# Reshaping a nanobody against TnpV

Our target is the TnpV protein from Bacillota: MSKIDVSYTEIDGVNIPNIQISNNSEDDRPLGKYGRMAMEYLKEQNPQRYMILKMDGTLMATMHWVQEKAVEKIEHITQQMLKSDPMPNTEDIMEKTRHMNSLRSAAEEIVLNELIYKVR

Our starting binder is this nanobody: QLQLVESGGGLVQPGGSLRLSCEASGFTVSSYVMYWYRQAPGKQRELVAFITGRGTTYYADSVKGRFTISRDNAKNTVYLQMNSLRPEDTAIYYCVTVEYSGSSRIRYWGKGTPVTVSS

Predicted complex (target, then binder):
Amino acid sequence: MSKIDVSYTEIDGVNIPNIQISNNSEDDRPLGKYGRMAMEYLKEQNPQRYMILKMDGTLMATMHWVQEKAVEKIEHITQQMLKSDPMPNTEDIMEKTRHMNSLRSAAEEIVLNELIYKVR
Amino acid sequence: QLQLVESGGGLVQPGGSLRLSCEASGFTVSSYVMYWYRQAPGKQRELVAFITGRGTTYYADSVKGRFTISRDNAKNTVYLQMNSLRPEDTAIYYCVTVEYSGSSRIRYWGKGTPVTVSS
Repeated sequence: MSKIDVSYTEIDGVNIPNIQISNNSEDDRPLGKYGRMAMEYLKEQNPQRYMILKMDGTLMATMHWVQEKAVEKIEHITQQMLKSDPMPNTEDIMEKTRHMNSLRSAAEEIVLNELIYKVR
Repeated sequence: QLQLVESGGGLVQPGGSLRLSCEASGFTVSSYVMYWYRQAPGKQRELVAFITGRGTTYYADSVKGRFTISRDNAKNTVYLQMNSLRPEDTAIYYCVTVEYSGSSRIRYWGKGTPVTVSS
């Protein structure tokens, strides 16, 4: 019985898998919002690194990994913020939604600054 | 119409202090998360700090322990107290808030106030 051994590189507090061979169908799936933002940032700020990842076939797997980590961190930070900023005691569903949106937006700003908009 | 006006920037020696102000109009600062961003020449804008409507604060690691965000609801104003300033704090500082319009997320930016830390 064999396991797939995956090594990781830590970039800005995120472990990025070092994938040598990607599944083309997985690479073709739509990239999420944060993965797209990270890819555009990488392409603009470090085009040589962008081309290296593209040519060795790891770009899309890396960007999908960034997307997944961004979503995890946003949810985690949102839940931590709810401890300090609890849901309002109301029956108004719109007020509850506005509260959650404001906390999620603040969590998103943290993740963008700490994970997405970093030179790779 | 929503407006954010920053003031208090200037030239200061390393180790010095400045207090930035952000006066808001068209909304109540306690109803929104209020952010400070900064942009150094040739660099991307970066988050510095924020304060939520209930007073929860966040600070980027680069400023933690040196900067303090606060709010005066009576003046509808947010402050950034900057102590122990370093040359790397040189930037244009922006006051920012975020509003949802339906499912859309809209950032509102002030004009910015320049801060220069140099001997």

The site is mostly helical. Binder CDR1 and CDR3 face the target helix around N101, S105, A106 and E109, while CDR2 reaches from target I110 and M81 to a loop carrying D85. Numbering runs sequentially along each chain, without an antibody scheme.

Every structure and binding outcome here is a computer prediction, and none is a measurement. We compare each mutant with the parent sequence, meaning the best design so far.

## F50→Y

We begin in CDR2, where binder F50 rests against target M81, A106 and I110. Predicted binding for the F50→Y mutant is far weaker than for the parent sequence. No reliable pose emerges, but a plausible reading is that this nonpolar patch offers the added hydroxyl no partner.

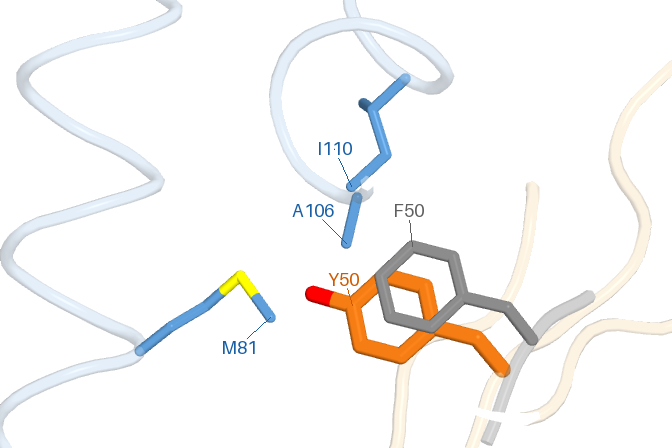
F50→Y beside target M81, A106 and I110, with the old side chain gray, the new one orange and target residues blue. Throughout, dashed lines are the polar contacts of just the one model drawn; the text follows the consensus of the predictions, so the two can differ.

## Y58→T

Binder Y58, also in CDR2, lies against target I110 and hydrogen-bonds to E114. Carrying Y58→T, the binder is predicted to bind less well. Its placement is uncertain, though threonine is probably too short to reach both partners.

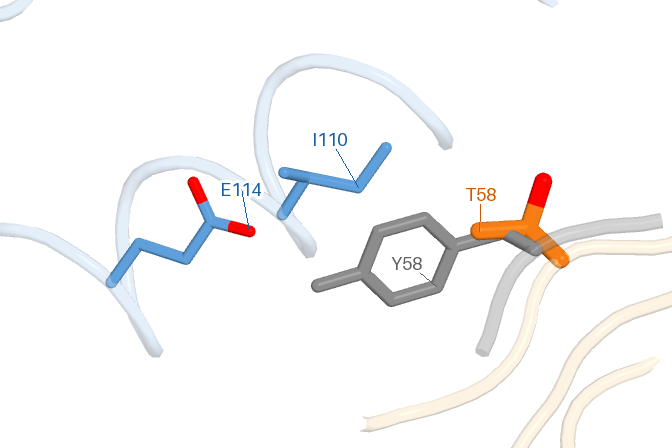
Y58→T with target I110 and E114.

## V33→I

In CDR1, binder V33 only grazes target S102 and A106. Once V33→I is made, the modelled interaction is strengthened. Isoleucine settles against target S102 and L103, suggesting that its extra carbon fills spare room. Binder T52 and Y100 also gain packing, although L47 loses a backbone hydrogen bond. We carry I33 forward.

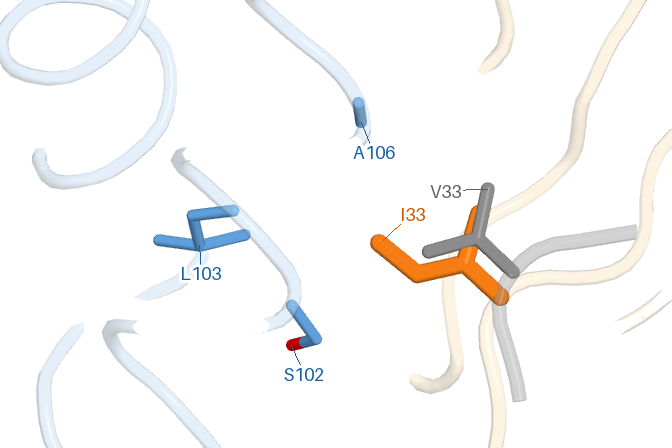
V33→I with target S102, L103 and A106.

## Y100→K

Now to CDR3, where binder Y100 covers target N101, S102 and S105, hydrogen-bonding to S105 and the N101 backbone. Placed in the parent sequence, Y100→K shifts predicted binding sharply downward. Lysine merely brushes target N101, and its flexible chain probably cannot replace the broad face of a ring.

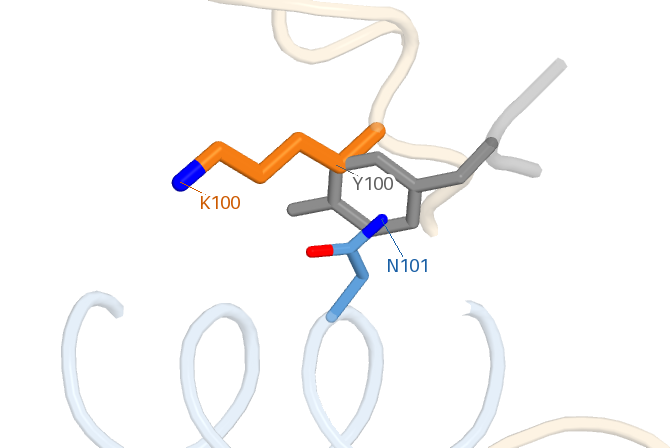
Y100→K near target N101, with the old binder laid onto the new pose.

## I33→T and Y100→N

Here binder I33, which touches target S102 and L103, changes together with Y100, the ring over target N101, S102 and S105. Should I33→T and Y100→N be adopted, we expect the target to be held more weakly. T33 hydrogen-bonds to target S102, while N100 touches target N101 and bonds to S105. These polar contacts apparently fail to repay the lost bulk, though we cannot divide the blame.

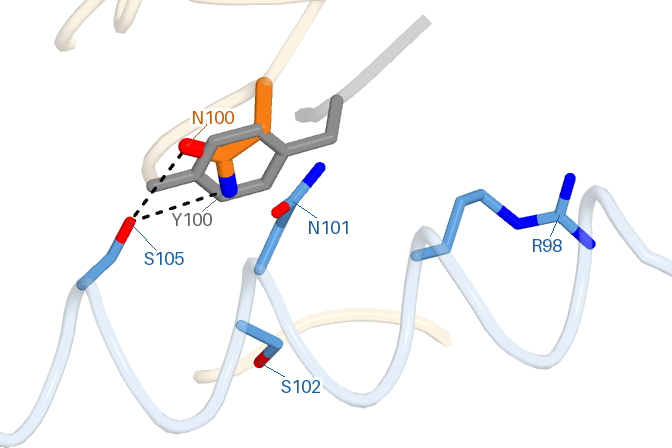
Y100→N with target R98, N101, S102 and S105.

## Y58→N and R107→I

In the parent sequence, binder Y58 touches target I110 and hydrogen-bonds to N113 and E114, while CDR3's R107 forms a salt bridge with target E109. Computed binding for the mutant with Y58→N and R107→I is much weaker. We have no dependable structure, but removing a ring and a charge pair could well cost two anchors at once.

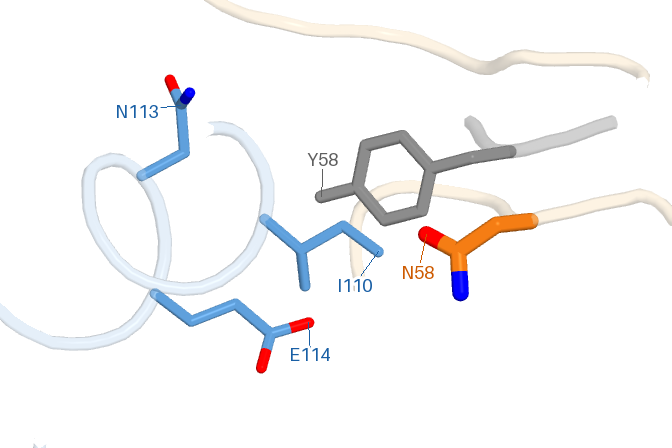
Y58→N with target I110, N113 and E114.

## T52→V

Binder T52 in CDR2 sits against target D85 and hydrogen-bonds to it. With T52→V, the binder is severely impaired in predicted binding. The new contacts cannot be assigned with confidence. Still, valine is nearly threonine's shape with a methyl replacing the hydroxyl, which points to the bond with the aspartate as the important loss.

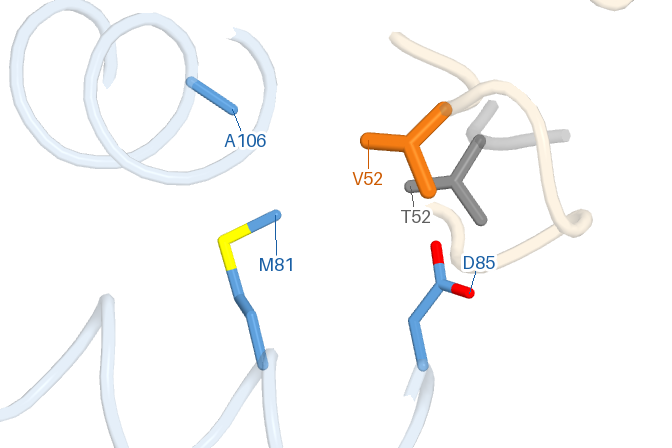
T52→V with target M81, D85 and A106.

## Y35→M and R107→Y

Both positions meet target E109: binder Y35 in CDR1 leans on it and on target A106, and binder R107 pairs with its charge. Once Y35→M and R107→Y are made, the predicted interaction is undermined. Both new residues touch E109, and Y107 hydrogen-bonds to it, but the salt bridge is gone. The pose also shifts, and binder T52 loses its bond to target D85. Either loss could contribute.

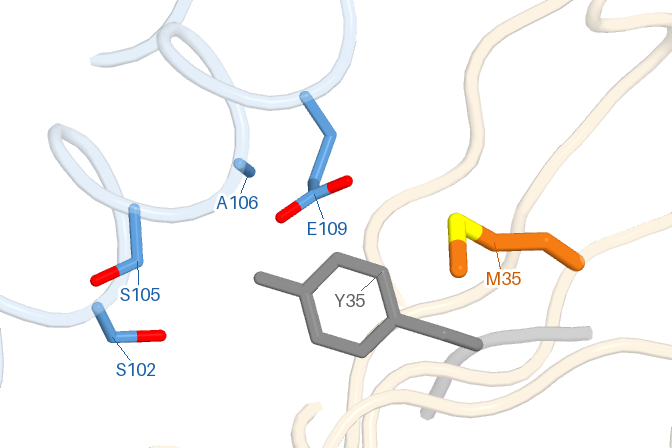
Y35→M with target S102, S105, A106 and E109.

## Y58→H

We return to binder Y58 and its target partners I110, N113 and E114. Introducing Y58→H shifts computed binding unfavorably. Histidine keeps the contact with I110 but makes neither hydrogen bond. A ring alone seems insufficient, and the reach of tyrosine's hydroxyl probably matters.

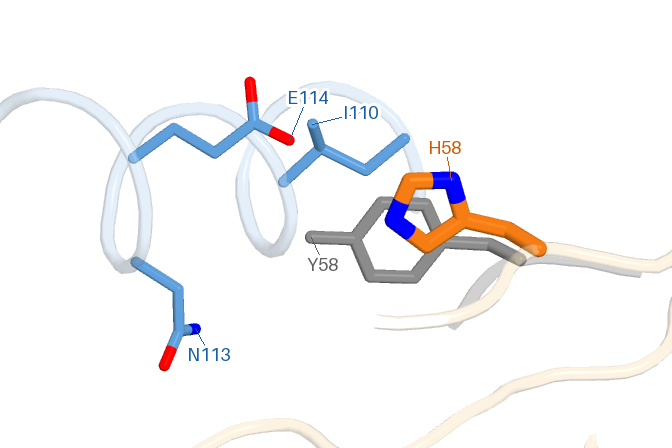
Y58→H with target I110, N113 and E114.

## Y35→L and F50→V

Binder Y35 and F50 flank target A106, the first extending to target E109 and the second to M81 and I110. Should we adopt Y35→L and F50→V, the predicted hold on the target is weaker. L35 still meets E109, but V50 scarcely reaches A106. The binder shifts, and its Y100 loses the bond to target S105. The smaller pair likely leaves the center underfilled.

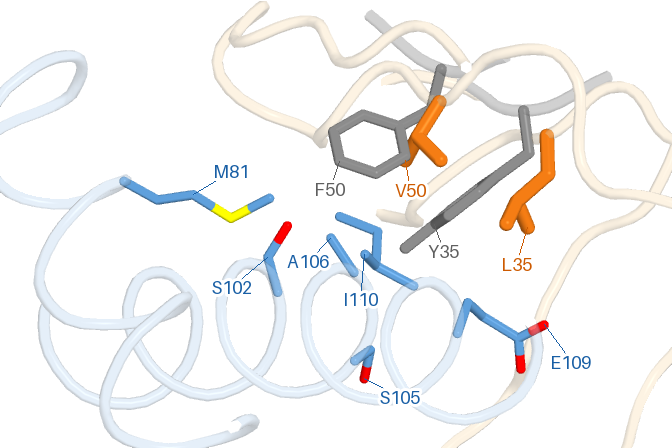
F50→V and Y35→L with target M81, S102, S105, A106, E109 and I110.

## Y35→R and F50→L

Take the same binder rings, covering target M81, A106, E109 and I110, and make Y35→R and F50→L. Predicted binding is about level with the parent sequence, which we keep. R35 forms a salt bridge with target E109, and L50 touches target A106 and I110. Leucine may preserve enough nonpolar contact, or the new charge pair may offset a loss.

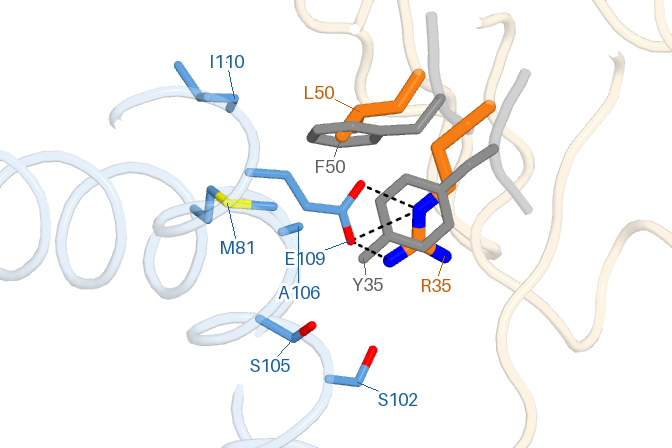
F50→L and Y35→R with target M81, S102, S105, A106, E109 and I110.

## I33→L and R107→N

Binder I33 nestles against target S102 and L103, and binder R107 pairs with target E109. Carrying I33→L and R107→N, the binder is expected to bind far less well. No trustworthy pose is available. Asparagine cannot form the salt bridge and leucine branches differently, so either mutation could be responsible.

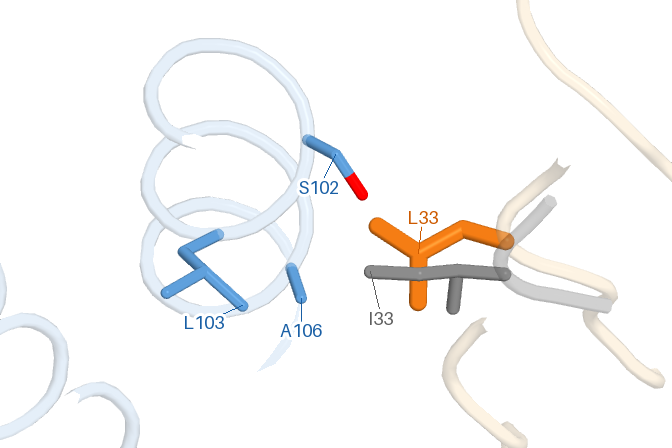
I33→L with target S102, L103 and A106.

## T56→I

In CDR2, binder T56 touches target S84 and hydrogen-bonds to D85. Once T56→I is made, the modelled interaction is greatly weakened. Isoleucine still touches S84 but cannot bond to D85, and binder T52 and Y100 lose contacts too. Binder R54 gains a salt bridge to D85, which apparently cannot substitute for the hydroxyl.

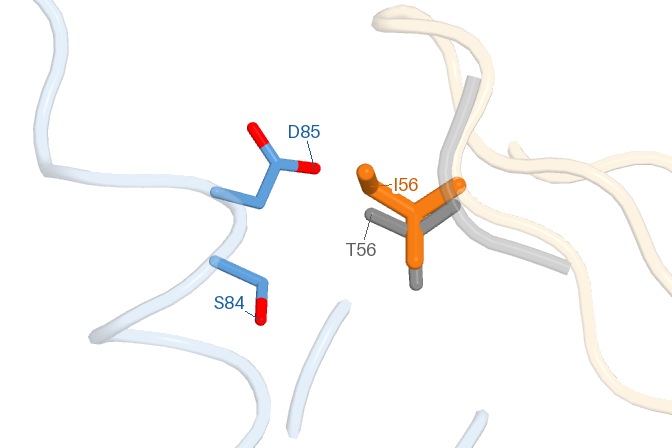
T56→I with target S84 and D85.

## T52→Y

Binder T52 supplies the other hydroxyl bonded to target D85. In the parent sequence, T52→Y moves predicted binding steeply downward. Tyrosine touches target D85, H99, S102 and L103, and even bonds to H99, yet binder positions 52 and 56 both lose their hydrogen bonds to D85. Wider contact seems a poor trade for that precise arrangement.

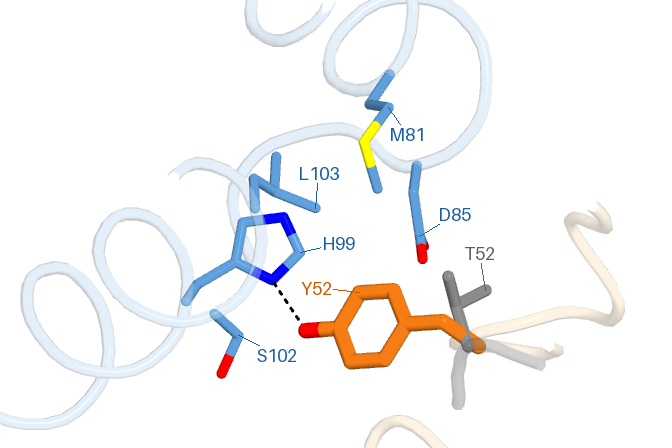
T52→Y with target M81, D85, H99, S102 and L103.

## I33→L and V98→I

Binder I33 contacts target S102 and L103, while V98 in CDR3 only skims target S105. Should I33→L and V98→I be adopted, we expect a far weaker hold. L33 exchanges target L103 for A106, I98 reaches target E109, and binder Y100 loses contact with target S102. Isoleucine's shape may matter at 33, but these modest changes do not readily explain so large a drop.

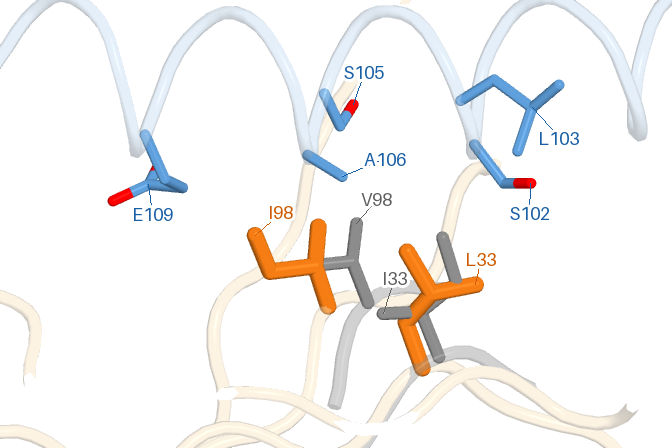
I33→L and V98→I with target S102, L103, S105, A106 and E109.

## E99→D and S104→I

Neither E99 nor S104, both in the binder's CDR3, touches the target consistently. Predicted binding for the mutant with E99→D and S104→I is stronger than for the parent sequence. D99 forms a salt bridge with target R98, I104 still has no regular partner, and framework Q44 gains a hydrogen bond to target Y117. The shorter acid may position its charge better, although neither mutation is tested alone. We carry both forward.

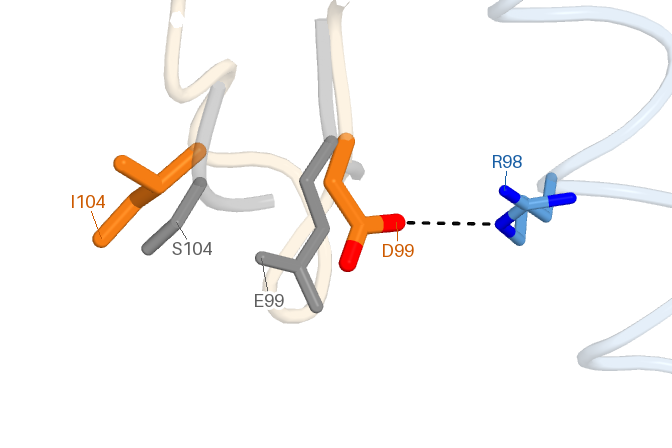
E99→D and S104→I with target R98.

## T56→S and S101→Y

Binder T56 hydrogen-bonds to target D85, whereas binder S101 in CDR3 has no lasting contact. Carrying T56→S and S101→Y, the binder is essentially unchanged in predicted binding, so the parent sequence stays. S56 bonds to target S84 and D85, and Y101 remains unengaged. This fits the idea that position 56 depends mainly on its hydroxyl.

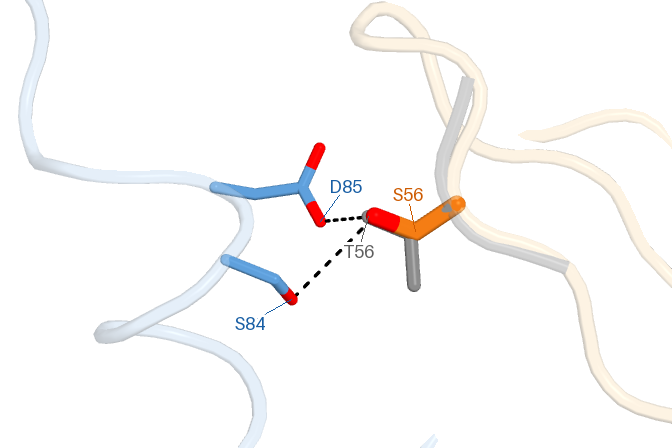
T56→S with target S84 and D85.

## Y100→S

Binder Y100 now lies on target N101 and bonds to its backbone. Once Y100→S is made, the computed interaction is badly undermined. Serine touches N101 and bonds to target S105, but binder Y32 loses target R98, and binder Q44 loses target Y117. The ring may help seat the whole nanobody in a way a small polar group cannot.

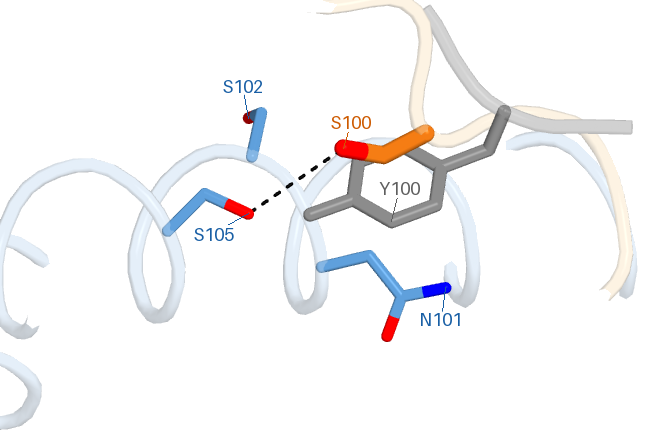
Y100→S with target N101, S102 and S105.

## R54→Y and Y100→F

Binder R54 in CDR2 rests on target D85, and binder Y100 packs and hydrogen-bonds at target N101. Placed in the parent sequence, R54→Y and Y100→F shift predicted binding favorably. Y54 lies against target D85 and P86 and bonds to the P86 backbone, while F100 covers target N101 and S102. Aromatic rings often sit well on proline, and the hydroxyl at 100 looks dispensable, but we cannot credit either mutation alone. Both are kept.

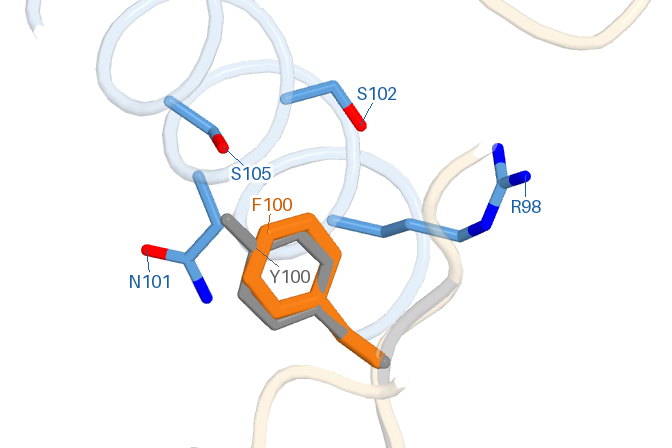
Y100→F with target R98, N101, S102 and S105.

## V33→I, R54→Y, E99→D, Y100→F and S104→I together

The best design overall combines these five mutations: QLQLVESGGGLVQPGGSLRLSCEASGFTVSSYIMYWYRQAPGKQRELVAFITGYGTTYYADSVKGRFTISRDNAKNTVYLQMNSLRPEDTAIYYCVTVDFSGSIRIRYWGKGTPVTVSS

It is predicted to bind far better than the starting nanobody, and its interface is modelled with confidence.

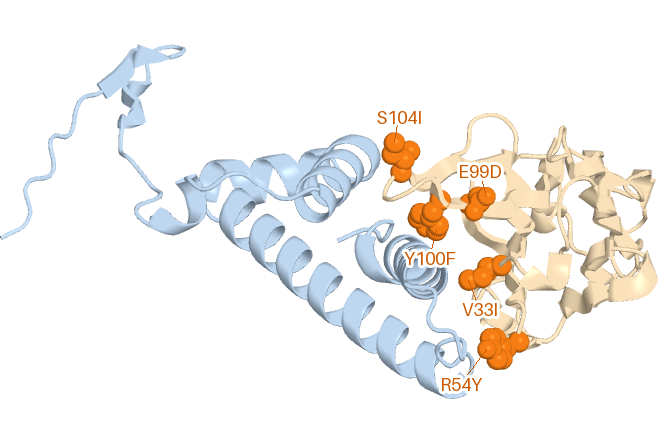
The final complex, with the target pale blue, the binder pale orange and side chains that differ from the start as orange spheres.

## What this target wants from a binder

At the target's D85 loop, the predictions favor small hydroxyl-bearing side chains: threonine at binder position 52, and threonine or serine at 56. A tyrosine at binder 54 extends the contact to target P86.

Along the helix, they favor closely fitted packing. That means isoleucine at binder 33 against target S102 and L103, an aromatic ring at binder 100 over target N101, and phenylalanine at binder 50 on target M81, A106 and I110. Tyrosine is retained at binder 35, though arginine there with leucine at 50 does about as well. Binder 58 prefers tyrosine, which spans target I110, N113 and E114.

Around that core, the favored design matches charges, with binder D99 facing target R98, binder R105 facing target E108, and binder R107 facing target E109. This evidence is less direct, since none of those positions is changed alone.

The predictions argue against removing the hydroxyls at binder 52 and 56, crowding 52 with a ring, adding a hydroxyl at 50, shortening 58, or giving up the ring at 100. Both mutants with leucine at 33 also fare poorly. On this surface, new contacts seldom appear to make up for disturbing one that already fits.